# Reviewing a minibinder against a putative Sphingomonadaceae methyltransferase

The target, a putative methyltransferase from Sphingomonadaceae: MKLIAWSLAASLAVSSAAQAEPANIAAAVANDDRIDENEARDAERMPVEVLSWAGLEKGDRVLDLFGGNLYWGEIIAPAVGEEGHLTIWQPTQFFQPGAREAAGAFFGSQPNVSIVSTPFEGITLGEDAYDFILVNLNVHDFWWSSERFGIPEMDPDRIAVELADALAPGGRLLVIDHRGNAGEDVRAQVEATHRIDPDVVAALFGRAGLRLMETSDLLANPEDDRSVSVFDEKVRGNTDRFMHLYVKPE

The starting design, a 66-residue minibinder: MYEIPGGEAAVLPDPKNSVKLKDPKTGEKLEVRVKRNPETGKLEAFATNLKTGETEKVKATVYEFE

The two are predicted to dock like this:
């Protein structure tokens, strides 16, 4: 009883004692120590605008799902500050030894970072672990399989439940992905083009108990007519993308 | 003995850092931390079962970010 009251009072005291403070995103993006290839992506990814819109805060406990290339990690880790934390998850199917050495070289000066790698199909993410989760360009992969990469057919709803469980109450999930066409077989479209209908994504996370709070057209690209794979040189790096911000109810 | 499901963990050596997972077989909630073995000098990963409070060494690759 007193322990439960203490836990609730500590949670309420933290929420009631401090105004939410925006993460220091602009300074993090301006950092000269970032990987050159990642800096080159800023024009297409608009990281200051994206993370500001999503409401990233100092002190957030963040999960970057599929974050093994460190693009968002190089920004988020310093931006949330030393009272925050960044966990990067990367599937073992995509986490090669060279990528581990690169992560070590960058995050050796970032005491607030953890990196974990497990097989995609067996993912678990804990419970009430994160205030903010990012899934950038990878939700469509919940419907993807590849014998070449050792990725079996999976249940997207199981993975969405893992994400929803991992969020703290009031926590946020930011999803950015390659827009697909409505009315097509979801798995077939993902397999052919690596694109997904945003309404399919919203239904997935709605079934997992998350509420779609806001959408944005910030990363929309009308010059991508969605007729080719995201890997086609016509659109590579500049695909039409949707942005969804979900919240876990209190 | 807890296993991270077929994977590797890279947790910073700061003892305040941890990663929350579930045991894929049992669904039990785990918290993984890294400790330096005082006799070998090597970093080792440990999982604490959040229901029982028991802590066991895990089979994981541990990276030191320095």
């Amino acid at each position: 009883m007193k322990l439960i009251a203490w836990s609730l009072a500590a949670s309420l005291a933290v929420s009631s004692a401090a105004q939410a403070e925006p993460a220091n995103i602009a300074a993090a993006v301006a950092n000269d120590d970032r990987i050159d290839e990642n800096e080159a992506r800023d024009a297409e990814r608009m990281p200051v605008e994206v993370l500001s819109w999503a409401g990233l805060e100092k002190g957030d406990r963040v999960l970057d799902l599929f974050g093994g290339n460190l693009y968002w990690g190089e920004i988020i880790a310093p931006a949330v500050g030393e009272e925050g934390h960044l966990t990067i998850w990367q599937p073992t199917q995509f986490f090669q030894p060279g990528a581990r050495e690169a992560a070590g070289a960058f995050f050796g000066s970032q005491p607030n970072v953890s990196i974990v790698s497990t097989p995609f199909e067996g993912i678990t993410l804990g419970e009430d672990a994160y205030d903010f989760i990012l899934v950038n360009l990878n939700v469509h992969d919940f419907w993807w399989s590849s014998e070449r990469f050792g990725i079996p057919e999976m249940d997207p709803d199981r993975i969405a439940v893992e994400l929803a469980d991992a969020l703290a109450p009031g926590g946020r999930l930011l999803v950015i992905d390659h827009r697909g066409n409505a009315g097509e077989d979801v798995r077939a479209q993902v397999e052919a083009t690596h694109r997904i209908d945003p309404d399919v994504v919203a239904a997935l996370f709605g079934r997992a108990g998350l509420r779609l709070m806001e959408t944005s057209d910030l990363l929309a690209n009308p010059e991508d007519d969605r007729s080719v794979s995201v890997f086609d040189e016509k659109v590579r790096g500049n695909t039409d993308r949707f942005m969804h911000l979900y919240v876990k109810p209190e | 003995m807890y296993e991270i499901p077929g994977g590797e963990a890279a947790v910073l050596p700061d003892p305040k850092n941890s990663v929350k997972l579930k045991d894929p077989k049992t669904g039990e909630k785990l918290e993984v931390r890294v400790k330096r073995n005082p006799e070998t000098g090597k970093l080792e990963a440990f999982a604490t079962n959040l229901k029982t409070g028991e802590t066991e060494k895990v089979k994981a690759t541990v990276y030191e970010f320095e």

The binder's first strand pairs with a target strand through backbone hydrogen bonds, E8 to target S117 and A10 to target I115. Binder K20, K22 and K29 meet the acidic target loop running from T124 to A129, while Y63 and F65 in the binder's tail rest on the target helix bearing R100 and F107.

All structures and outcomes here are computed rather than measured, and real binding may differ.

## K20→L

Binder K20, in the second strand, hydrogen-bonds to the backbone of target D128 and lies against A129, near the like charge of R61. Should K20→L be adopted, the target is predicted to be held far more weakly. No reliable complex emerges, and the starting design remains the current lead. Leucine removes a possible repulsion, but losing the hydrogen bond probably matters more.

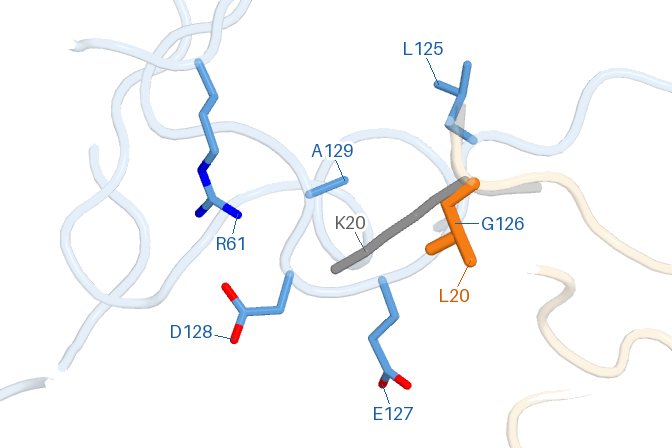
K20→L laid onto the earlier pose near target R61, D128 and A129, with the old side chain gray, the new one orange and target residues blue. Here and below, any dashes link polar atoms that lie close in one sampled model; the text goes by what most predictions agree on, which may be fewer bonds.

## P5→F and K29→R

Binder P5, in a loop, grazes target P119, and K29, in the third strand, forms a salt bridge with target E127. The predicted effect of P5→F with K29→R is strongly detrimental. The binder's placement becomes uncertain, and both changes are dropped. Arginine keeps the charge, so bulk or shape at either position may be responsible.

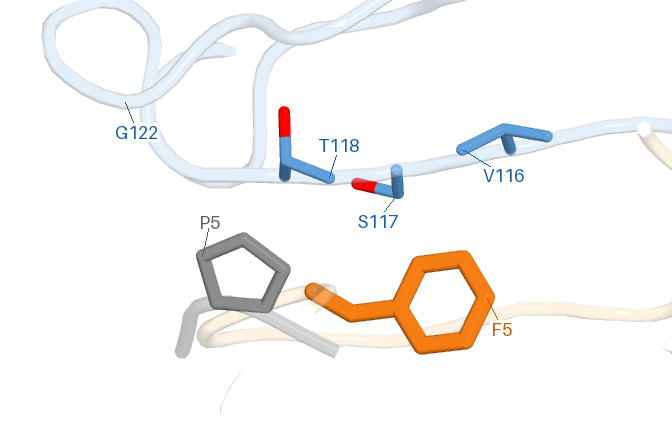
P5→F beside target V116, S117, T118 and G122.

## P5→N

Binder P5, with its slight contact to target P119, now changes alone. As a result of P5→N, predicted affinity roughly holds. Asparagine meets target T118 and G122 and hydrogen-bonds to the G122 backbone, yet these contacts bring no clear gain, and the current lead keeps P5. Proline itself appears dispensable, though a large ring might still fit poorly here.

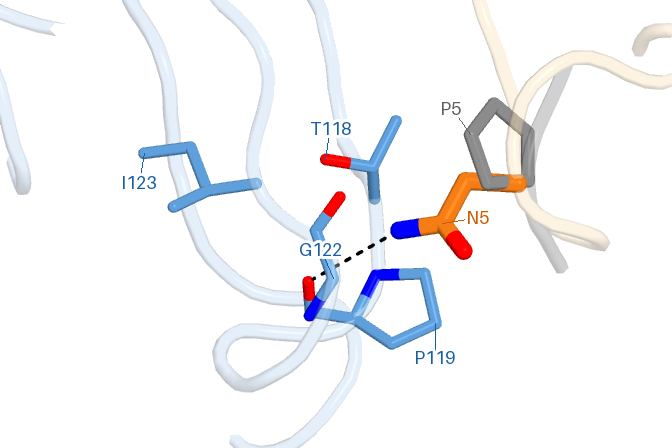
P5→N beside target T118, P119, G122 and I123.

## A9→L and L12→P

Binder A9, in the first strand, only brushes target I115 and V116, while L12, in the following loop, leans on target P111. With A9→L and L12→P adopted, the target is expected to be held more tightly, and this design becomes the current lead. L9 now rests on target V116 and P12 on V113. Leucine may bury more nonpolar surface and proline may steady the loop, but their contributions cannot be separated.

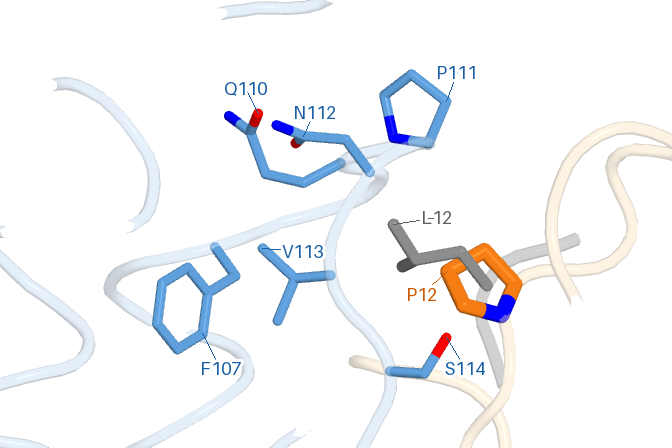
L12→P near target F107, P111 and V113.

## K20→E

Binder K20 still donates its hydrogen bond to target D128, close to R61. The computed effect of K20→E on binding is severely detrimental, so lysine stays. No dependable binding arrangement is found. Glutamate might seem a good partner for R61, but it cannot donate that bond, and it brings negative charge toward an already acidic loop.

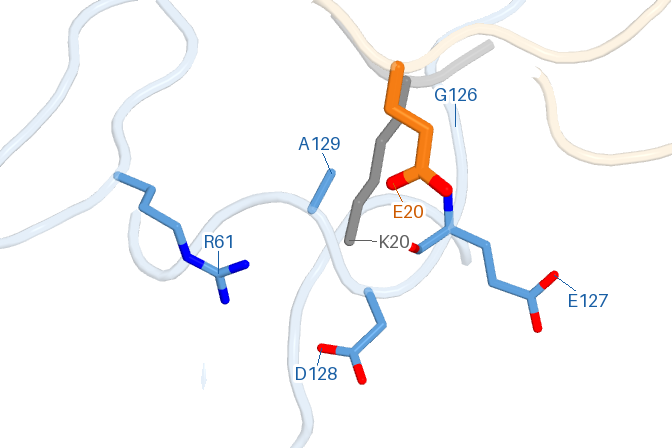
K20→E near target R61, E127, D128 and A129.

## A10→G and K20→Q

Binder A10 pairs backbone to backbone with target I115, and K20 engages target D128 and A129. As a result of A10→G and K20→Q, modelled affinity falls sharply. The complex is poorly defined, and neither change is kept. Glycine may loosen the paired strand, while glutamine lacks lysine's charge and reach; either could account for the loss.

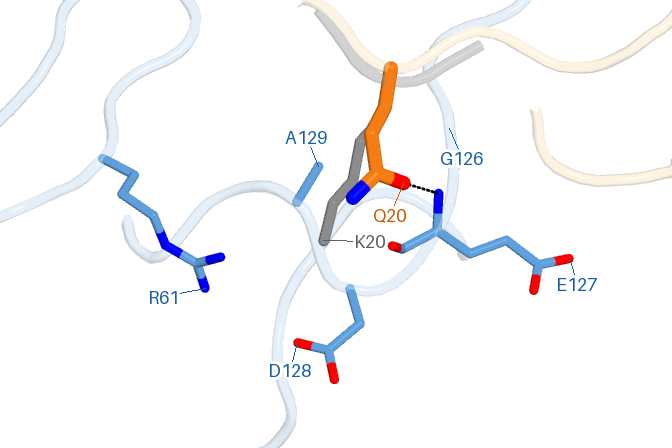
K20→Q beside target R61 and the loop from G126 to A129.

## L9→E and F65→Y

Binder L9 covers target V116, and F65 lies against target G104, V113 and I115. Should L9→E and F65→Y be adopted, a far weaker hold is predicted, so the current lead stands. There is no trustworthy placement to inspect. Both changes put polar groups at largely nonpolar contacts, and burying glutamate's charge is plausibly the greater cost.

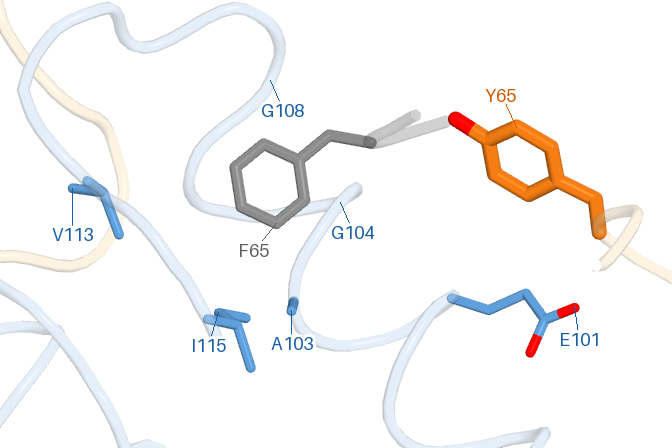
F65→Y laid onto the earlier pose near target G104, V113 and I115.

## Y63→K and F65→L

In the binder's tail, Y63 rests on target R100, and F65 on target G104, V113 and I115. The predicted effect of Y63→K with F65→L is about neutral, and neither is carried forward. K63 still contacts R100, while L65 meets A103, G104 and I115. Elsewhere, binder P12 shifts from target V113 to Q110, and binder K16 gains a backbone hydrogen bond with target P111. The tail seems able to manage without aromatic rings, although these shifts could mask a loss.

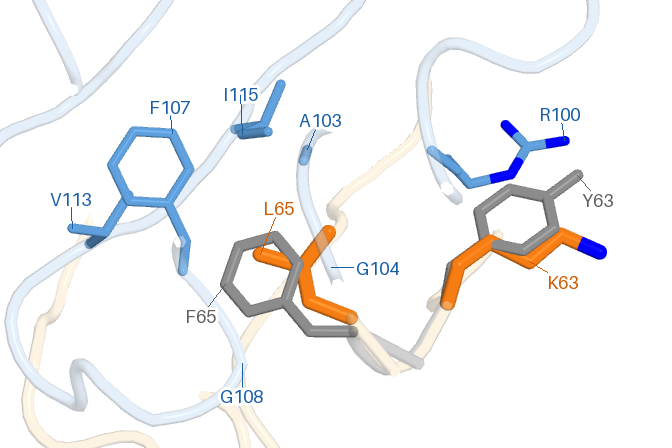
Y63→K and F65→L near target R100, A103, G104 and I115.

## K29→Y and E66→Q

Binder K29 makes its salt bridge with target E127, and the terminal E66 skims target G104. As a result of K29→Y and E66→Q, predicted affinity increases, and both enter the current lead. Y29 lies across target G126 and E127, while Q66 has no lasting contact. Binder K22 loses its contact with G126 and its salt bridge to target D165. A flat ring may suit the exposed backbone around G126, but removing the tail's negative side chain could also contribute.

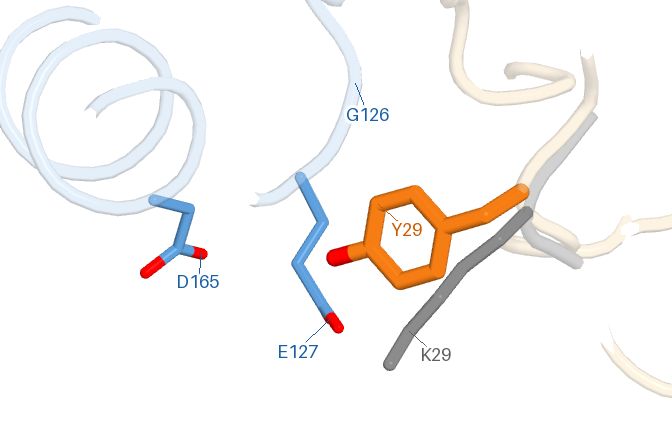
K29→Y beside target G126, E127 and D165.

## G7→Y and K20→M

Binder G7, in the loop before the first strand, lightly touches target S117 and T118, and K20 bonds to target D128. With G7→Y and K20→M, the target is expected to be held far more weakly, and both are set aside. No convincing complex forms in the prediction. Methionine has lysine's length without its charged hydrogen-bond donor, which fits the earlier losses at this position, though tyrosine may share the blame.

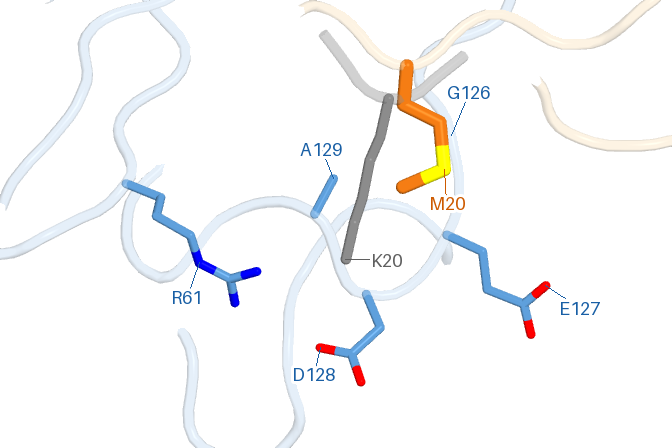
K20→M near target R61, D128 and A129.

## V19→M

Binder V19, in the second strand, sits against target V116. The modelled effect of V19→M is strongly detrimental, so valine stays. Methionine retains the V116 contact and also reaches target S114, so the contacts alone do not explain the loss. A compact, beta-branched side chain may fit this space and support the strand better than a long, flexible one.

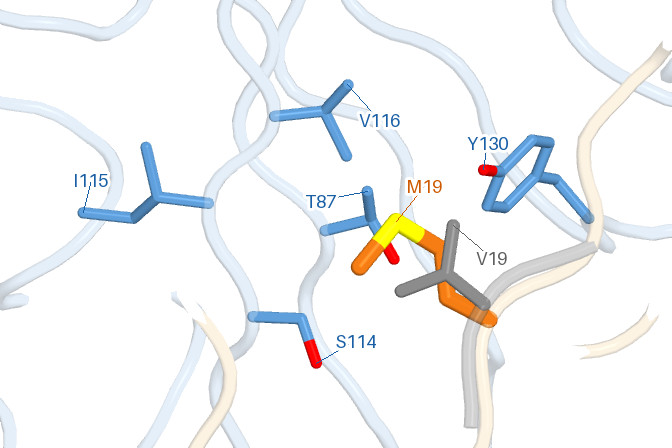
V19→M among target T87, S114, V116 and Y130.

## G6→Q and E8→R

Binder G6, in a loop, grazes target T92, S117 and P119, while E8 pairs with the S117 backbone and forms a salt bridge with target R100. As a result of G6→Q and E8→R, computed affinity decreases, and the current lead is unchanged. Q6 rests on P119, and R8 keeps the backbone bond but puts positive charge beside R100. Trading attraction for repulsion is the likely cost, although the charge reversal is not tested alone.

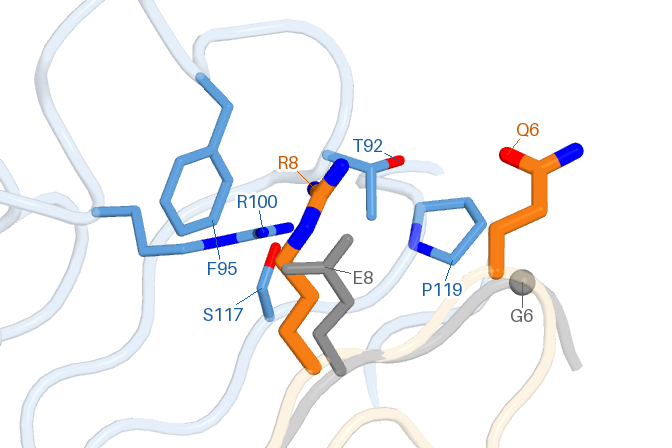
G6→Q and E8→R near target R100, S117 and P119.

## P12→Y and K22→T

Binder P12 contacts target P111 and V113. K22, in the second strand, bonds through its backbone to target T124 and forms a salt bridge with E162. Should P12→Y and K22→T be adopted, a weaker hold is predicted, so neither is kept. Y12 touches only P111, and T22 keeps T124 but exchanges the salt bridge for a hydrogen bond to the target G126 backbone. Losing either V113 or E162 could explain the decline.

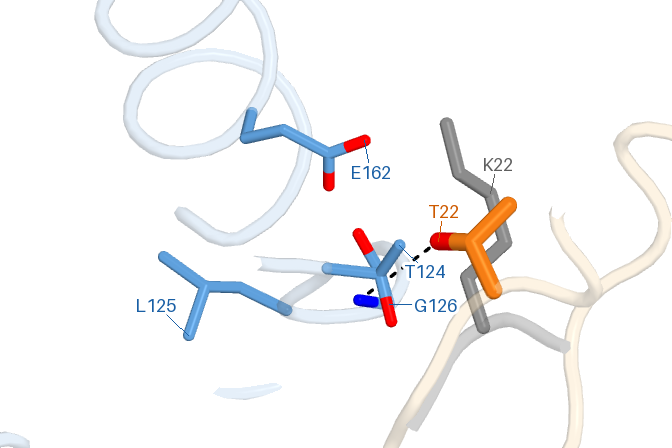
K22→T beside target T124, G126 and E162.

## D14→I

Binder D14, in a loop, makes only glancing contact with target P111. The predicted effect of D14→I is very unfavorable, and aspartate is retained. Isoleucine scarcely touches P111 either, while binder K16 and N17 gain contacts with target P111 and N112, respectively. The interface offers no clear explanation; aspartate may help shape the binder's own loop.

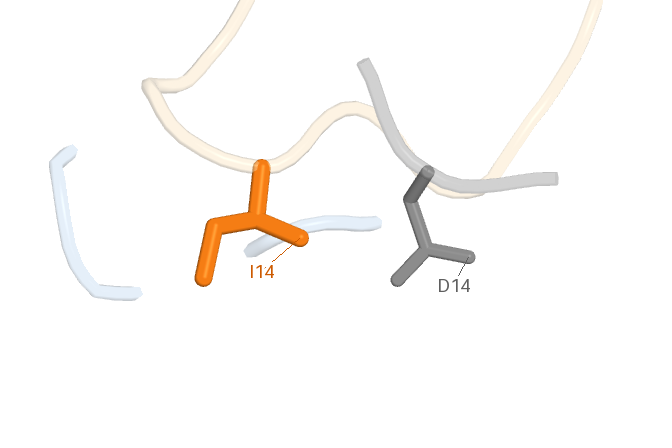
D14→I with the old binder laid onto the new pose, and no target residue near enough to be drawn.

## L9→I and V19→S

Binder L9 and V19 both press on target V116 from separate strands. As a result of L9→I and V19→S, expected affinity drops steeply, and both are rejected. The binder has no well-defined position. Small, polar serine probably covers V116 poorly, though isoleucine's different branching may also matter.

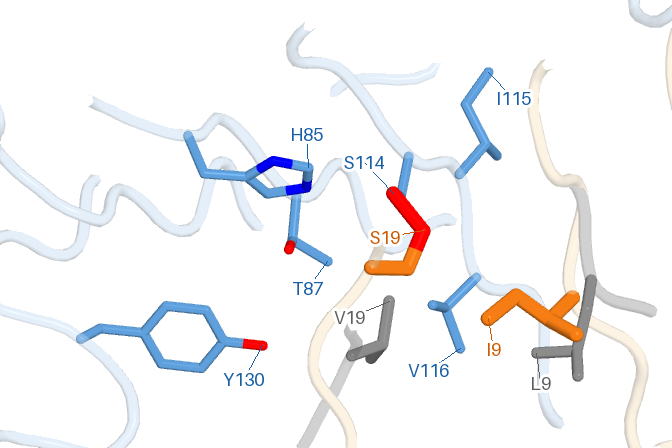
L9→I and V19→S near target S114, I115 and V116.

## G7→L

Binder G7 has just its faint contacts with target S117 and T118. With G7→L adopted, the target is predicted to be held far more tightly, and this design becomes the current lead. L7 itself only brushes target V116, S117 and T118. Elsewhere, binder A10 and P12 gain contact with target F107, and binder L21 takes over from K22 in resting against target T124. Binder L9 and N17 slip away from target V116 and H85, respectively. The benefit may therefore come from reseating the binder more than from leucine's own contacts.

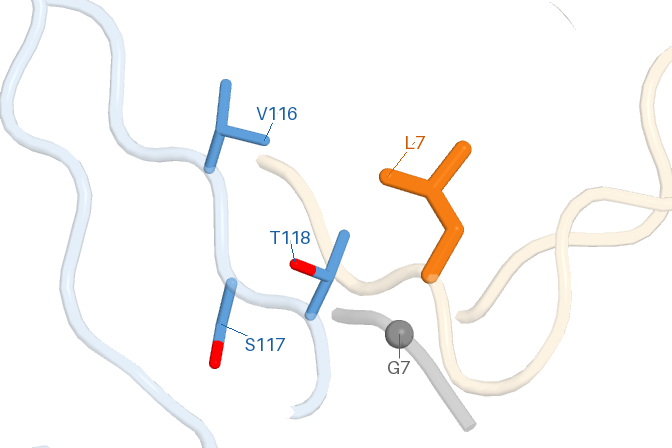
G7→L beside target V116, S117 and T118.

## F65→Y

Binder F65 now rests on target F107. The computed effect of F65→Y alone is about neutral, and the current lead keeps phenylalanine. Tyrosine lies on target I115 and hydrogen-bonds to the V113 backbone, while binder L9 and N17 regain target V116 and H85. This tolerance points to L9→E as the likelier problem in the earlier pair, although the surrounding sequence has since changed.

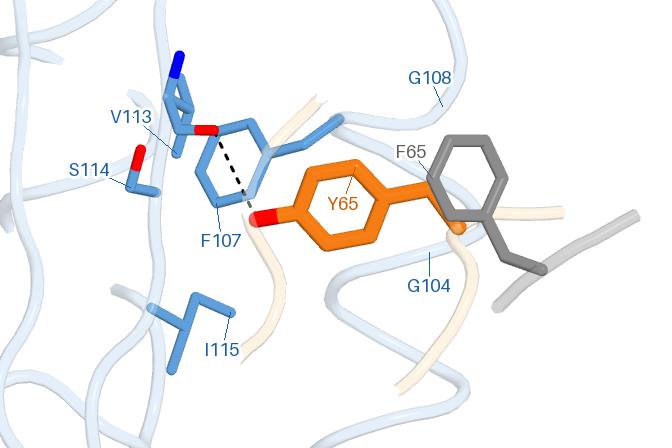
F65→Y near target F107, V113 and I115.

## What this target wants

The best design carries G7→L, A9→L, L12→P, K29→Y and E66→Q. It is predicted to bind far better than the start, with a confidently modelled interface.

Its sequence: MYEIPGLELAVPPDPKNSVKLKDPKTGEYLEVRVKRNPETGKLEAFATNLKTGETEKVKATVYEFQ

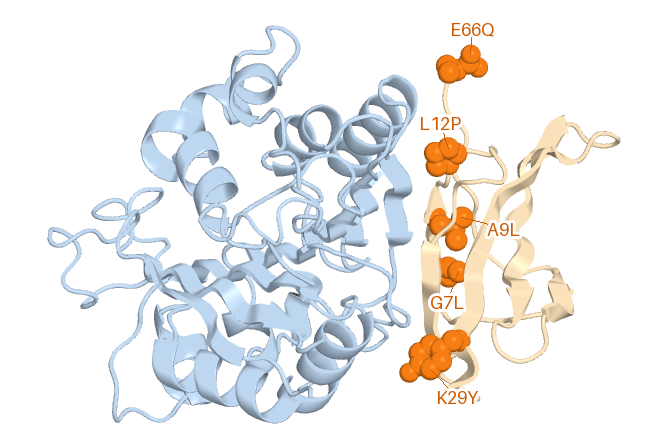
The whole final complex, with the target pale blue, the binder pale orange and side chains that differ from the start as orange spheres.

The predictions favor a binder strand paired with target I115 and S117 through A10 and E8, with the acidic side chain facing target R100. They favor compact, nonpolar V19 against target V116 and, most consistently, K20 reaching the target D128 backbone despite nearby R61. Binder K22 adds a salt bridge to target E162, and leucine is strongly preferred to glycine at position 7. Binder P12, against target H85, F107 and V113, and Y29, over target G126 and E127, are also favored, though each arrives with a second change. Tail positions 63 and 65 appear more tolerant.

The predictions argue against replacing binder K20, lengthening V19 to methionine or putting isoleucine at D14. Less directly, paired changes caution against positive charge at position 8, negative charge at 9, glycine at 10 and serine at 19. Extra contacts alone are no assurance of better predicted binding.